# Designing a nanobody against a DUF4440 protein

The target is a DUF4440 domain-containing protein from a Cyclobacteriaceae bacterium; the sequence here may be a single domain of it. The site spans helices, strands and loops, with hydrophobic side chains bordered by polar ones.

Target sequence: MKRITYLMMLAAFAFSCVPEDKFDKATIEQEVRLMLNAYDDSVRTKGLEGEFDFLDNSDEFYWVPPGYKYAINFDSVASILRQTAPQLSYITNEWDTLRVQALSKNYASFSGVVKSVVVTSSNDTIRTKLSETGLAVKRKTGWKLLSGQTNVVR

Starting nanobody: QVQLVESGGGLVQPGGSLRLSCAASGFTLKDAINSWVRQAPGEGFEWVSSIDPFGDTDDGDSAKGRFTTSRDDAKNTLYLQMSNLQPEDTGVYYCATQHAVVLHVSLDSWGQGTQVTVSS

Structure prediction before any mutation:
């Protein structure tokens, strides 16, 4: 009786041991990598206002910009971007390193280093490395940046 | 165009005081991190102090206990109150505002500097 119960439990357990979560981690991670590249392309072609297509405009959004002690909301980020955009004539960004980890069908984390080259409207060229870690969320309109932190790498 | 104009430098005796000002136009200082940076003759740049959009200040080792950074938001002006000045404080003092933007860009604007000379 115990061995038959154990065998039936083992068979049920074998059926319950379905391989990995139904969401395809590799597909989600590729979608987020594509979004992060499209974000960089948008900023390159449109300037800083190109960020707005990729930021989650919601009460859930927060970011810690370089040097800030506390996170700021979407409206504050938008204000900074709009005030800074006319001072830049040209931006290129490239991921030097990038790790993406799918957490679910709708959430992923990312972390990496970006090489940024900026030309100001006064014709100064500035080269910066940025360390960036954050969360992406999938909305009806696509993947968006939800929260995170950017810091300058010395 | 962002413009930062420092003023208030000059010659002062050891133990003396100065108040530096940095008037900004083309950008709202409250929206950024604002810093004082100095350069002694033949030396590199040294961070002196910063103030953030929330009004919180951070002081470098050279500034602790002697210098106070503040910002007047209505005048869009950054200040450095310097006290107990010593010859080692001699240098050109710059204000800088970090137009740090979220995600993949960081930009600084700098003034032309104001000379501080501490000698007897």

Every structure, gain, loss and neutral result here is a computational estimate, not a measurement. Residues are numbered sequentially along each chain, without an antibody numbering scheme. Each trial alters the parent sequence, meaning the best nanobody so far, and is compared with it.

## Trial 1

Do asparagine in place of Asp31 and phenylalanine in place of Ile33, both in CDR1, compromise predicted recognition of the target?

Result: Yes, predicted recognition is compromised, and the parent stays. Asp31 hydrogen-bonds to the target's Gln83 and, through its backbone, Tyr68, while Ile33 rests against Gly67 and Tyr68. The variant has no reliable pose. Lost charge or added bulk could be responsible, but the pair cannot be separated.

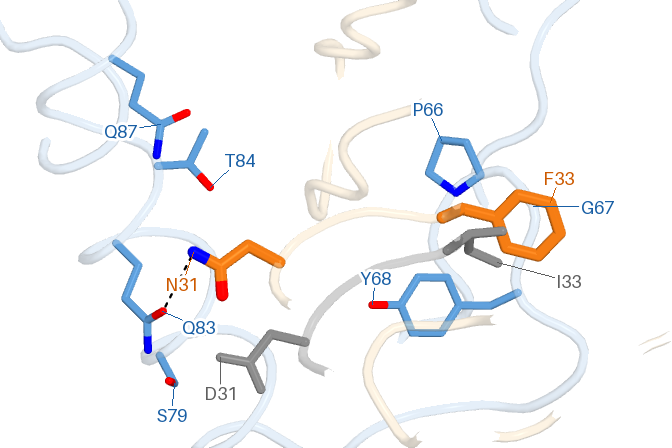
Asparagine and phenylalanine in place of Asp31 and Ile33 near the target's Gly67, Tyr68 and Gln83, with old side chains gray, new ones orange and target residues blue. Throughout, dashed lines are the polar contacts of just the one model drawn; a bond that most other predictions lack is treated as absent in the text.

## Trial 2

Does the variant with glutamate in place of Asp31 show enhanced predicted affinity?

Result: No, it is comparable, so Asp31 stays. The longer acid keeps the hydrogen bonds to the target's Tyr68 and Gln83 and adds one to Ser79, while the nanobody's His99 leaves Thr84. Either acid seems to suit this polar spot.

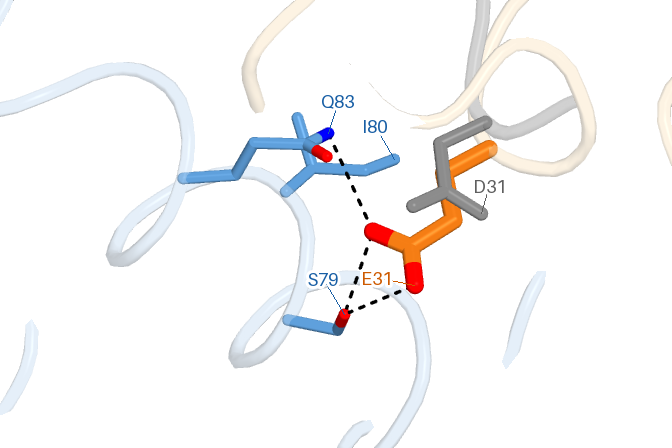
Glutamate in place of Asp31, with the target's Ser79, Ile80 and Gln83.

## Trial 3

Should leucine in place of Asp56, in CDR2, be avoided?

Result: Not necessarily; it is predicted to be neutral and is not adopted. A hydrogen bond to the target's Tyr70 becomes packing, and the nanobody's Asp52 bonds to Tyr70 instead, as other contacts shift around Gln83 and Gln87. Tyrosine, with its ring and hydroxyl, can accept either kind of partner.

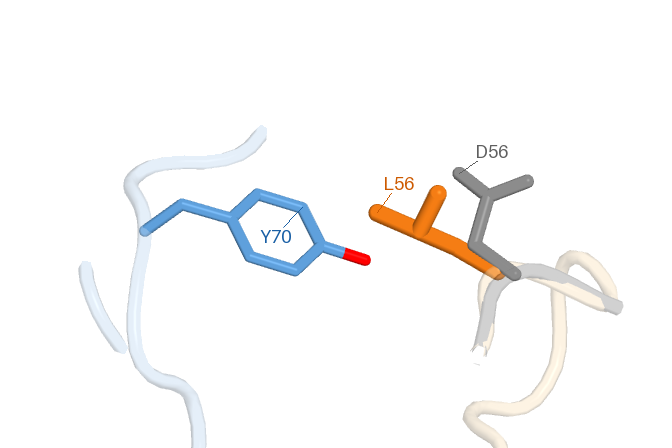
Leucine in place of Asp56 beside the target's Tyr70, with the old binder overlaid on the new pose.

## Trial 4

Do leucine in place of Ala100 and arginine in place of His104, both in CDR3, compromise modelled recognition?

Result: No, modelled recognition is essentially unaffected, and the parent stands. Ala100 touches the target's Pro66, whereas leucine reaches Pro65, Tyr68 and Ile80. Arginine replaces histidine's hydrogen bonds to the target's Asp40 and Glu132 with salt bridges. Nanobody residues 101 to 103 lose some packing, which may offset these gains.

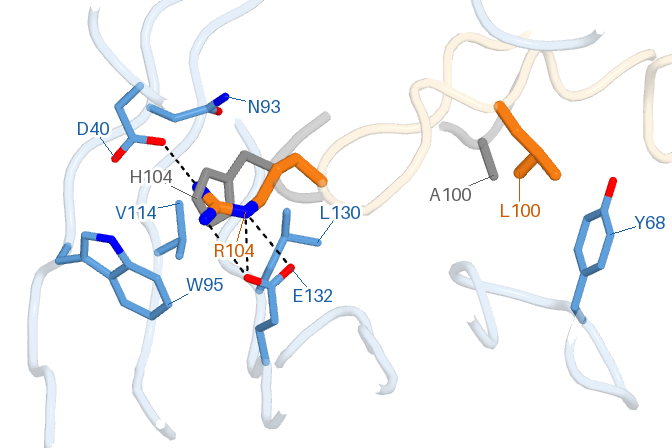
Leucine and arginine in place of Ala100 and His104, with the target's Asp40, Tyr68, Trp95 and Glu132.

## Trial 5

Does asparagine in place of His104 enhance predicted affinity over the parent sequence?

Result: Yes, predicted affinity is enhanced, and this becomes the parent. Histidine lies against the target's Tyr39, Asn93, Trp95 and Val114 and hydrogen-bonds to Asp40, Ser116 and Glu132. Asparagine merely touches Leu48, so its own contacts do not explain the gain. Perhaps a smaller residue lets CDR3 settle more comfortably.

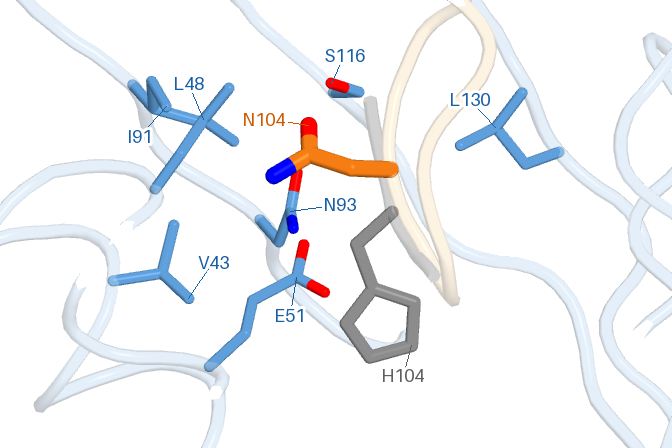
Asparagine in place of His104, with the target's Leu48, Asn93 and Ser116.

## Trial 6

Should isoleucine in place of Phe27, in CDR1, be avoided?

Result: Not necessarily; the computed effect is neutral, and Phe27 remains. The ring lies against the target's Gln83, which isoleucine only grazes. The nanobody's Asp31 also exchanges its Gln83 hydrogen bond for packing on Ile80. The ring's contact appears dispensable.

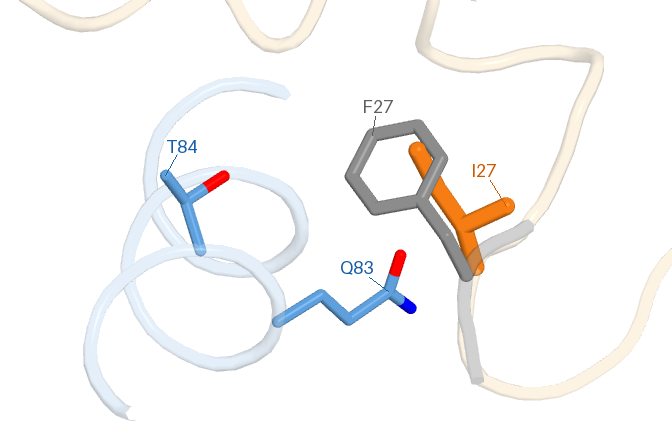
Isoleucine in place of Phe27, with the target's Gln83 and Thr84.

## Trial 7

Does valine in place of Ala100 compromise predicted recognition?

Result: Yes, severely, and it is discarded. In this parent, alanine fits against the target's Pro65 and Tyr68; with valine, no trustworthy pose emerges. Size alone is an unlikely cause, since leucine is tolerated in trial 4, albeit alongside Arg104. Valine's branching next to the backbone may crowd the site or distort the loop.

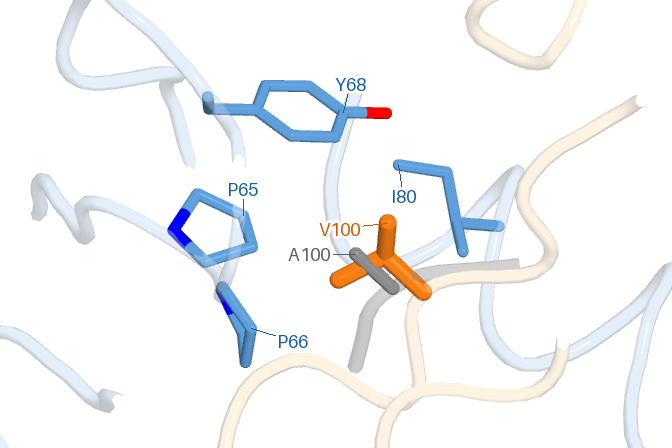
Valine in place of Ala100, with the target's Pro65, Pro66, Tyr68 and Ile80.

## Trial 8

Does the variant with isoleucine in place of Asp52, in CDR2, show enhanced modelled affinity?

Result: No, modelled affinity is diminished, so Asp52 stays. Aspartate only brushes the target's Lys69 and Tyr70. Isoleucine packs against Tyr70, but the nanobody's Asp56 loses its hydrogen bond there. A small acid may suit the neighbourhood of a lysine better than a hydrocarbon does.

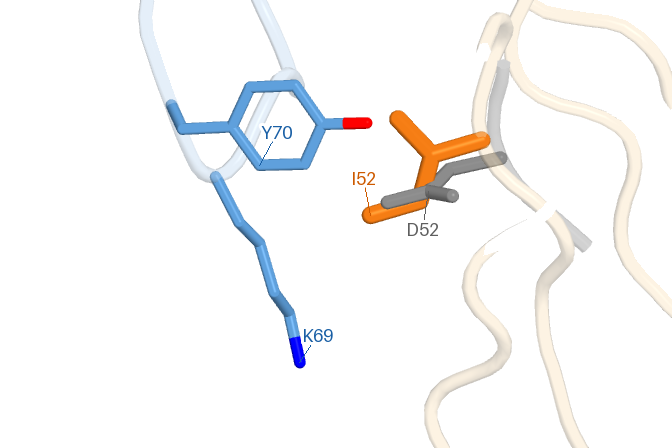
Isoleucine in place of Asp52, with the target's Lys69 and Tyr70.

## Trial 9

Should tyrosine in place of Phe27 be avoided?

Result: Yes, predicted binding drops, and the parent is kept. Both rings lie against the target's Gln83, so the contacts offer no explanation. Since isoleucine is tolerated, the position may prefer a wholly nonpolar side chain.

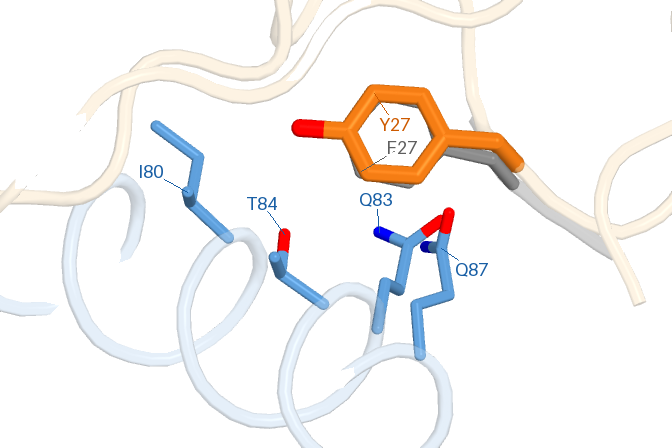
Tyrosine in place of Phe27, with the target's Gln83, Thr84 and Gln87.

## Trial 10

Does leucine in place of Asp52 compromise computed recognition?

Result: Yes, computed recognition suffers, and Asp52 again stays. Leucine turns a glancing contact into packing on the target's Tyr70, but the nanobody loses hydrogen bonds from Asp56 to Tyr70 and Asp31 to Gln83, plus Phe54's contact with Ile72. With both leucine and isoleucine faring worse, hydrophobic bulk here probably disturbs its neighbours.

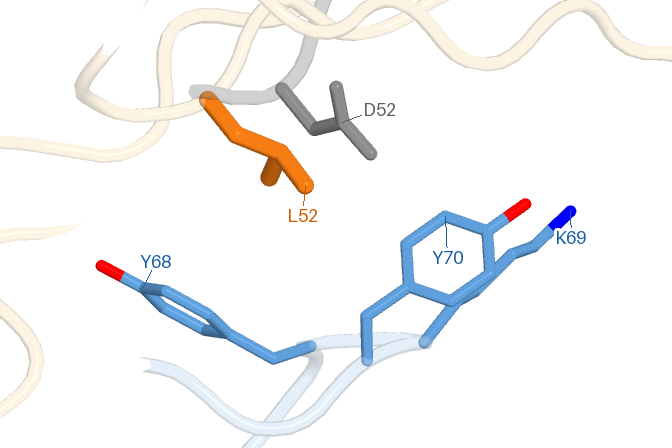
Leucine in place of Asp52, with the target's Tyr68, Lys69 and Tyr70.

## Trial 11

Does isoleucine in place of Val101, in CDR3, enhance predicted affinity?

Result: No, it is comparable, and Val101 remains. Both touch the target's Leu48, but isoleucine trades Leu81 for Thr84. The nanobody's His99 leaves Thr84, and the backbones of Val102 and Leu103 lose hydrogen bonds to Tyr39 and Asn93. The extra carbon seems to rearrange the fit without improving it.

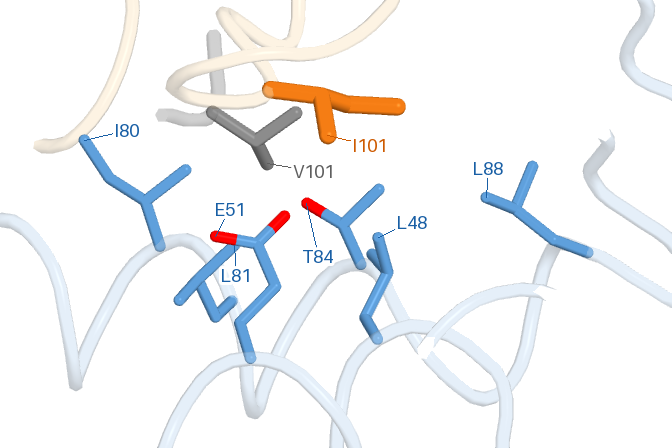
Isoleucine in place of Val101, with the target's Leu48, Leu81 and Thr84.

## Trial 12

Should tryptophan in place of Asp58, in CDR2, be avoided?

Result: Yes, binding is expected to drop, so the parent stands. Aspartate forms a salt bridge with the target's Lys69, whereas the tryptophan variant cannot be placed reliably. Losing the charge, adding a large ring, or both may be the cause.

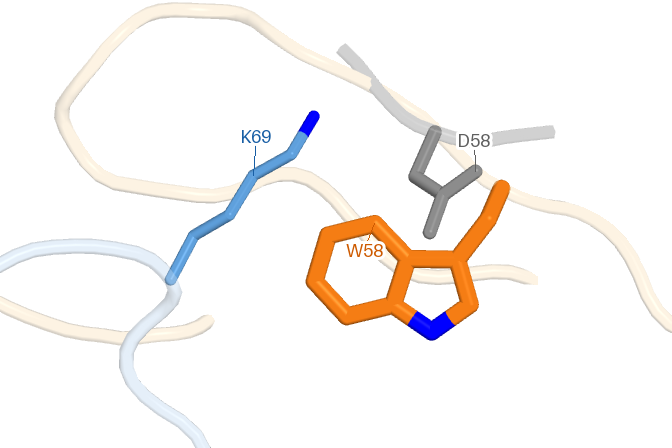
Tryptophan in place of Asp58, with the target's Lys69.

## Trial 13

Do leucine in place of Thr28, in CDR1, and proline in place of Val102, in CDR3, compromise predicted recognition?

Result: No, predicted recognition improves, and both enter the parent sequence. Leucine keeps threonine's backbone hydrogen bond to the target's Gln83 and replaces the side-chain bond with packing. Proline gives up valine's backbone bond to Tyr39 and contacts with Leu55 and Trp63, keeps Val77, and gains Pro65, Ile80 and Leu81. Elsewhere, the nanobody's Asn104 gains a bond to Ser116, while Gln98 loses one to Pro66. Proline may suit this hydrophobic patch and stiffen the loop, but neither substitution can be credited alone.

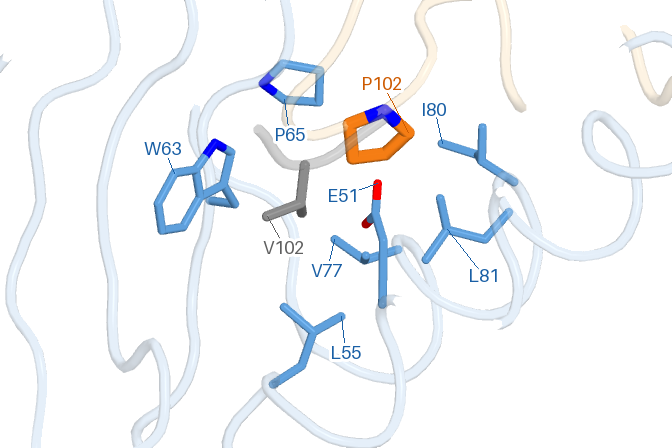
Proline in place of Val102, with the target's Pro65, Val77, Ile80 and Leu81.

## Trial 14

Does the variant with arginine in place of His99, in CDR3, show enhanced predicted affinity?

Result: Yes, it is enhanced, and Arg99 is carried forward. Histidine scarcely reaches the target's Gln87 in this parent, whereas the longer arginine hydrogen-bonds to it, as does the backbone of the nanobody's Gly26. These bonds plausibly outweigh the contacts lost with the target's Gln83 and Tyr70.

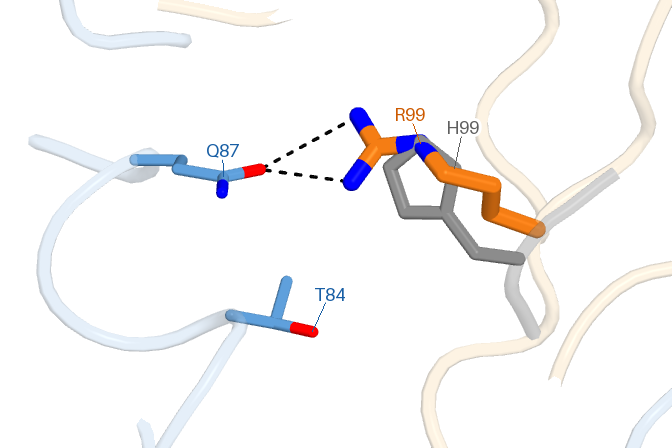
Arginine in place of His99, with the target's Thr84 and Gln87.

## Trial 15

Should serine in place of Leu103, in CDR3, be avoided?

Result: Yes, predicted binding drops sharply, and Leu103 stays. Leucine nestles against the target's Tyr39, Leu55 and Trp63, while the serine variant yields no dependable pose. A small polar side chain presumably leaves this hydrophobic pocket unfilled.

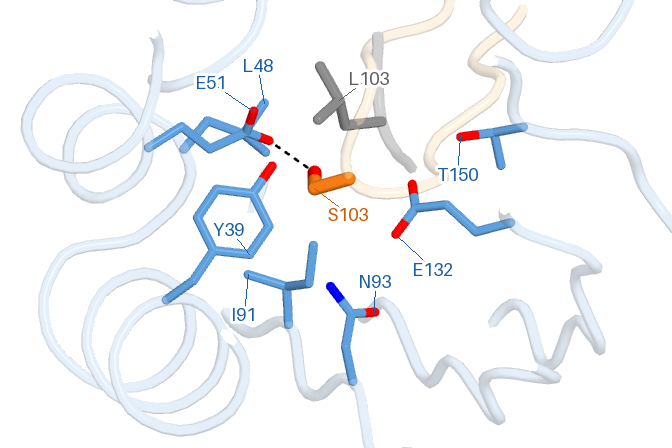
Serine in place of Leu103, with the target's Tyr39, Leu48, Asn93 and Glu132.

## What the target wants

The best design comes from trial 14 and carries Leu28, Arg99, Pro102 and Asn104. Its predicted binding is far better than the starting nanobody's, though its interface is modelled with only moderate confidence.

Final nanobody: QVQLVESGGGLVQPGGSLRLSCAASGFLLKDAINSWVRQAPGEGFEWVSSIDPFGDTDDGDSAKGRFTTSRDDAKNTLYLQMSNLQPEDTGVYYCATQRAVPLNVSLDSWGQGTQVTVSS

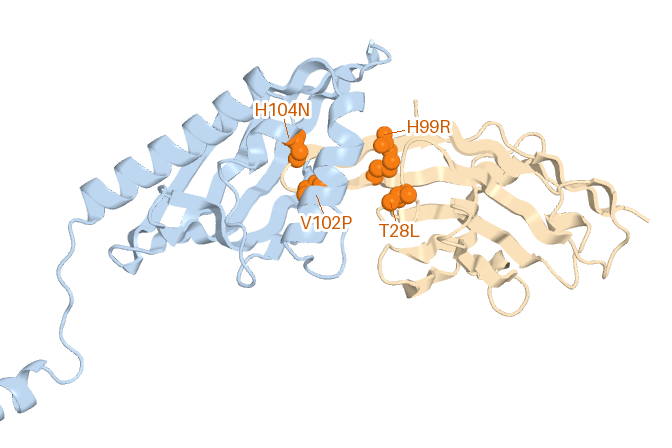
The final complex, with the target pale blue, the nanobody pale orange and side chains that differ from the start as orange spheres.

The predictions favor a hydrophobic CDR3 core: Ala100 against the target's Pro65, Pro66 and Tyr68; valine or isoleucine at 101 against Leu48; Pro102 against Val77, Ile80 and Leu81; and Leu103 against Tyr39, Leu55 and Trp63. Beside this core, they favor a long hydrogen-bond donor at 99 to reach the target's Gln87, and asparagine over histidine at 104, although Asn104 makes no clear contact in the final model.

In CDR1, they support an acid at 31, a nonpolar residue at 27, and Leu28 against the target's Gln83, tested only together with Pro102. In CDR2, Phe54 covers the target's Tyr68 to Tyr70 and Ile72. Aspartates at 52 and 58 are worth keeping, although the final salt bridge to Lys69 comes from Asp56.

The predictions argue most strongly against valine at 100 and serine at 103. They also disfavor tyrosine at 27, leucine or isoleucine at 52, tryptophan at 58, and Asn31 combined with Phe33.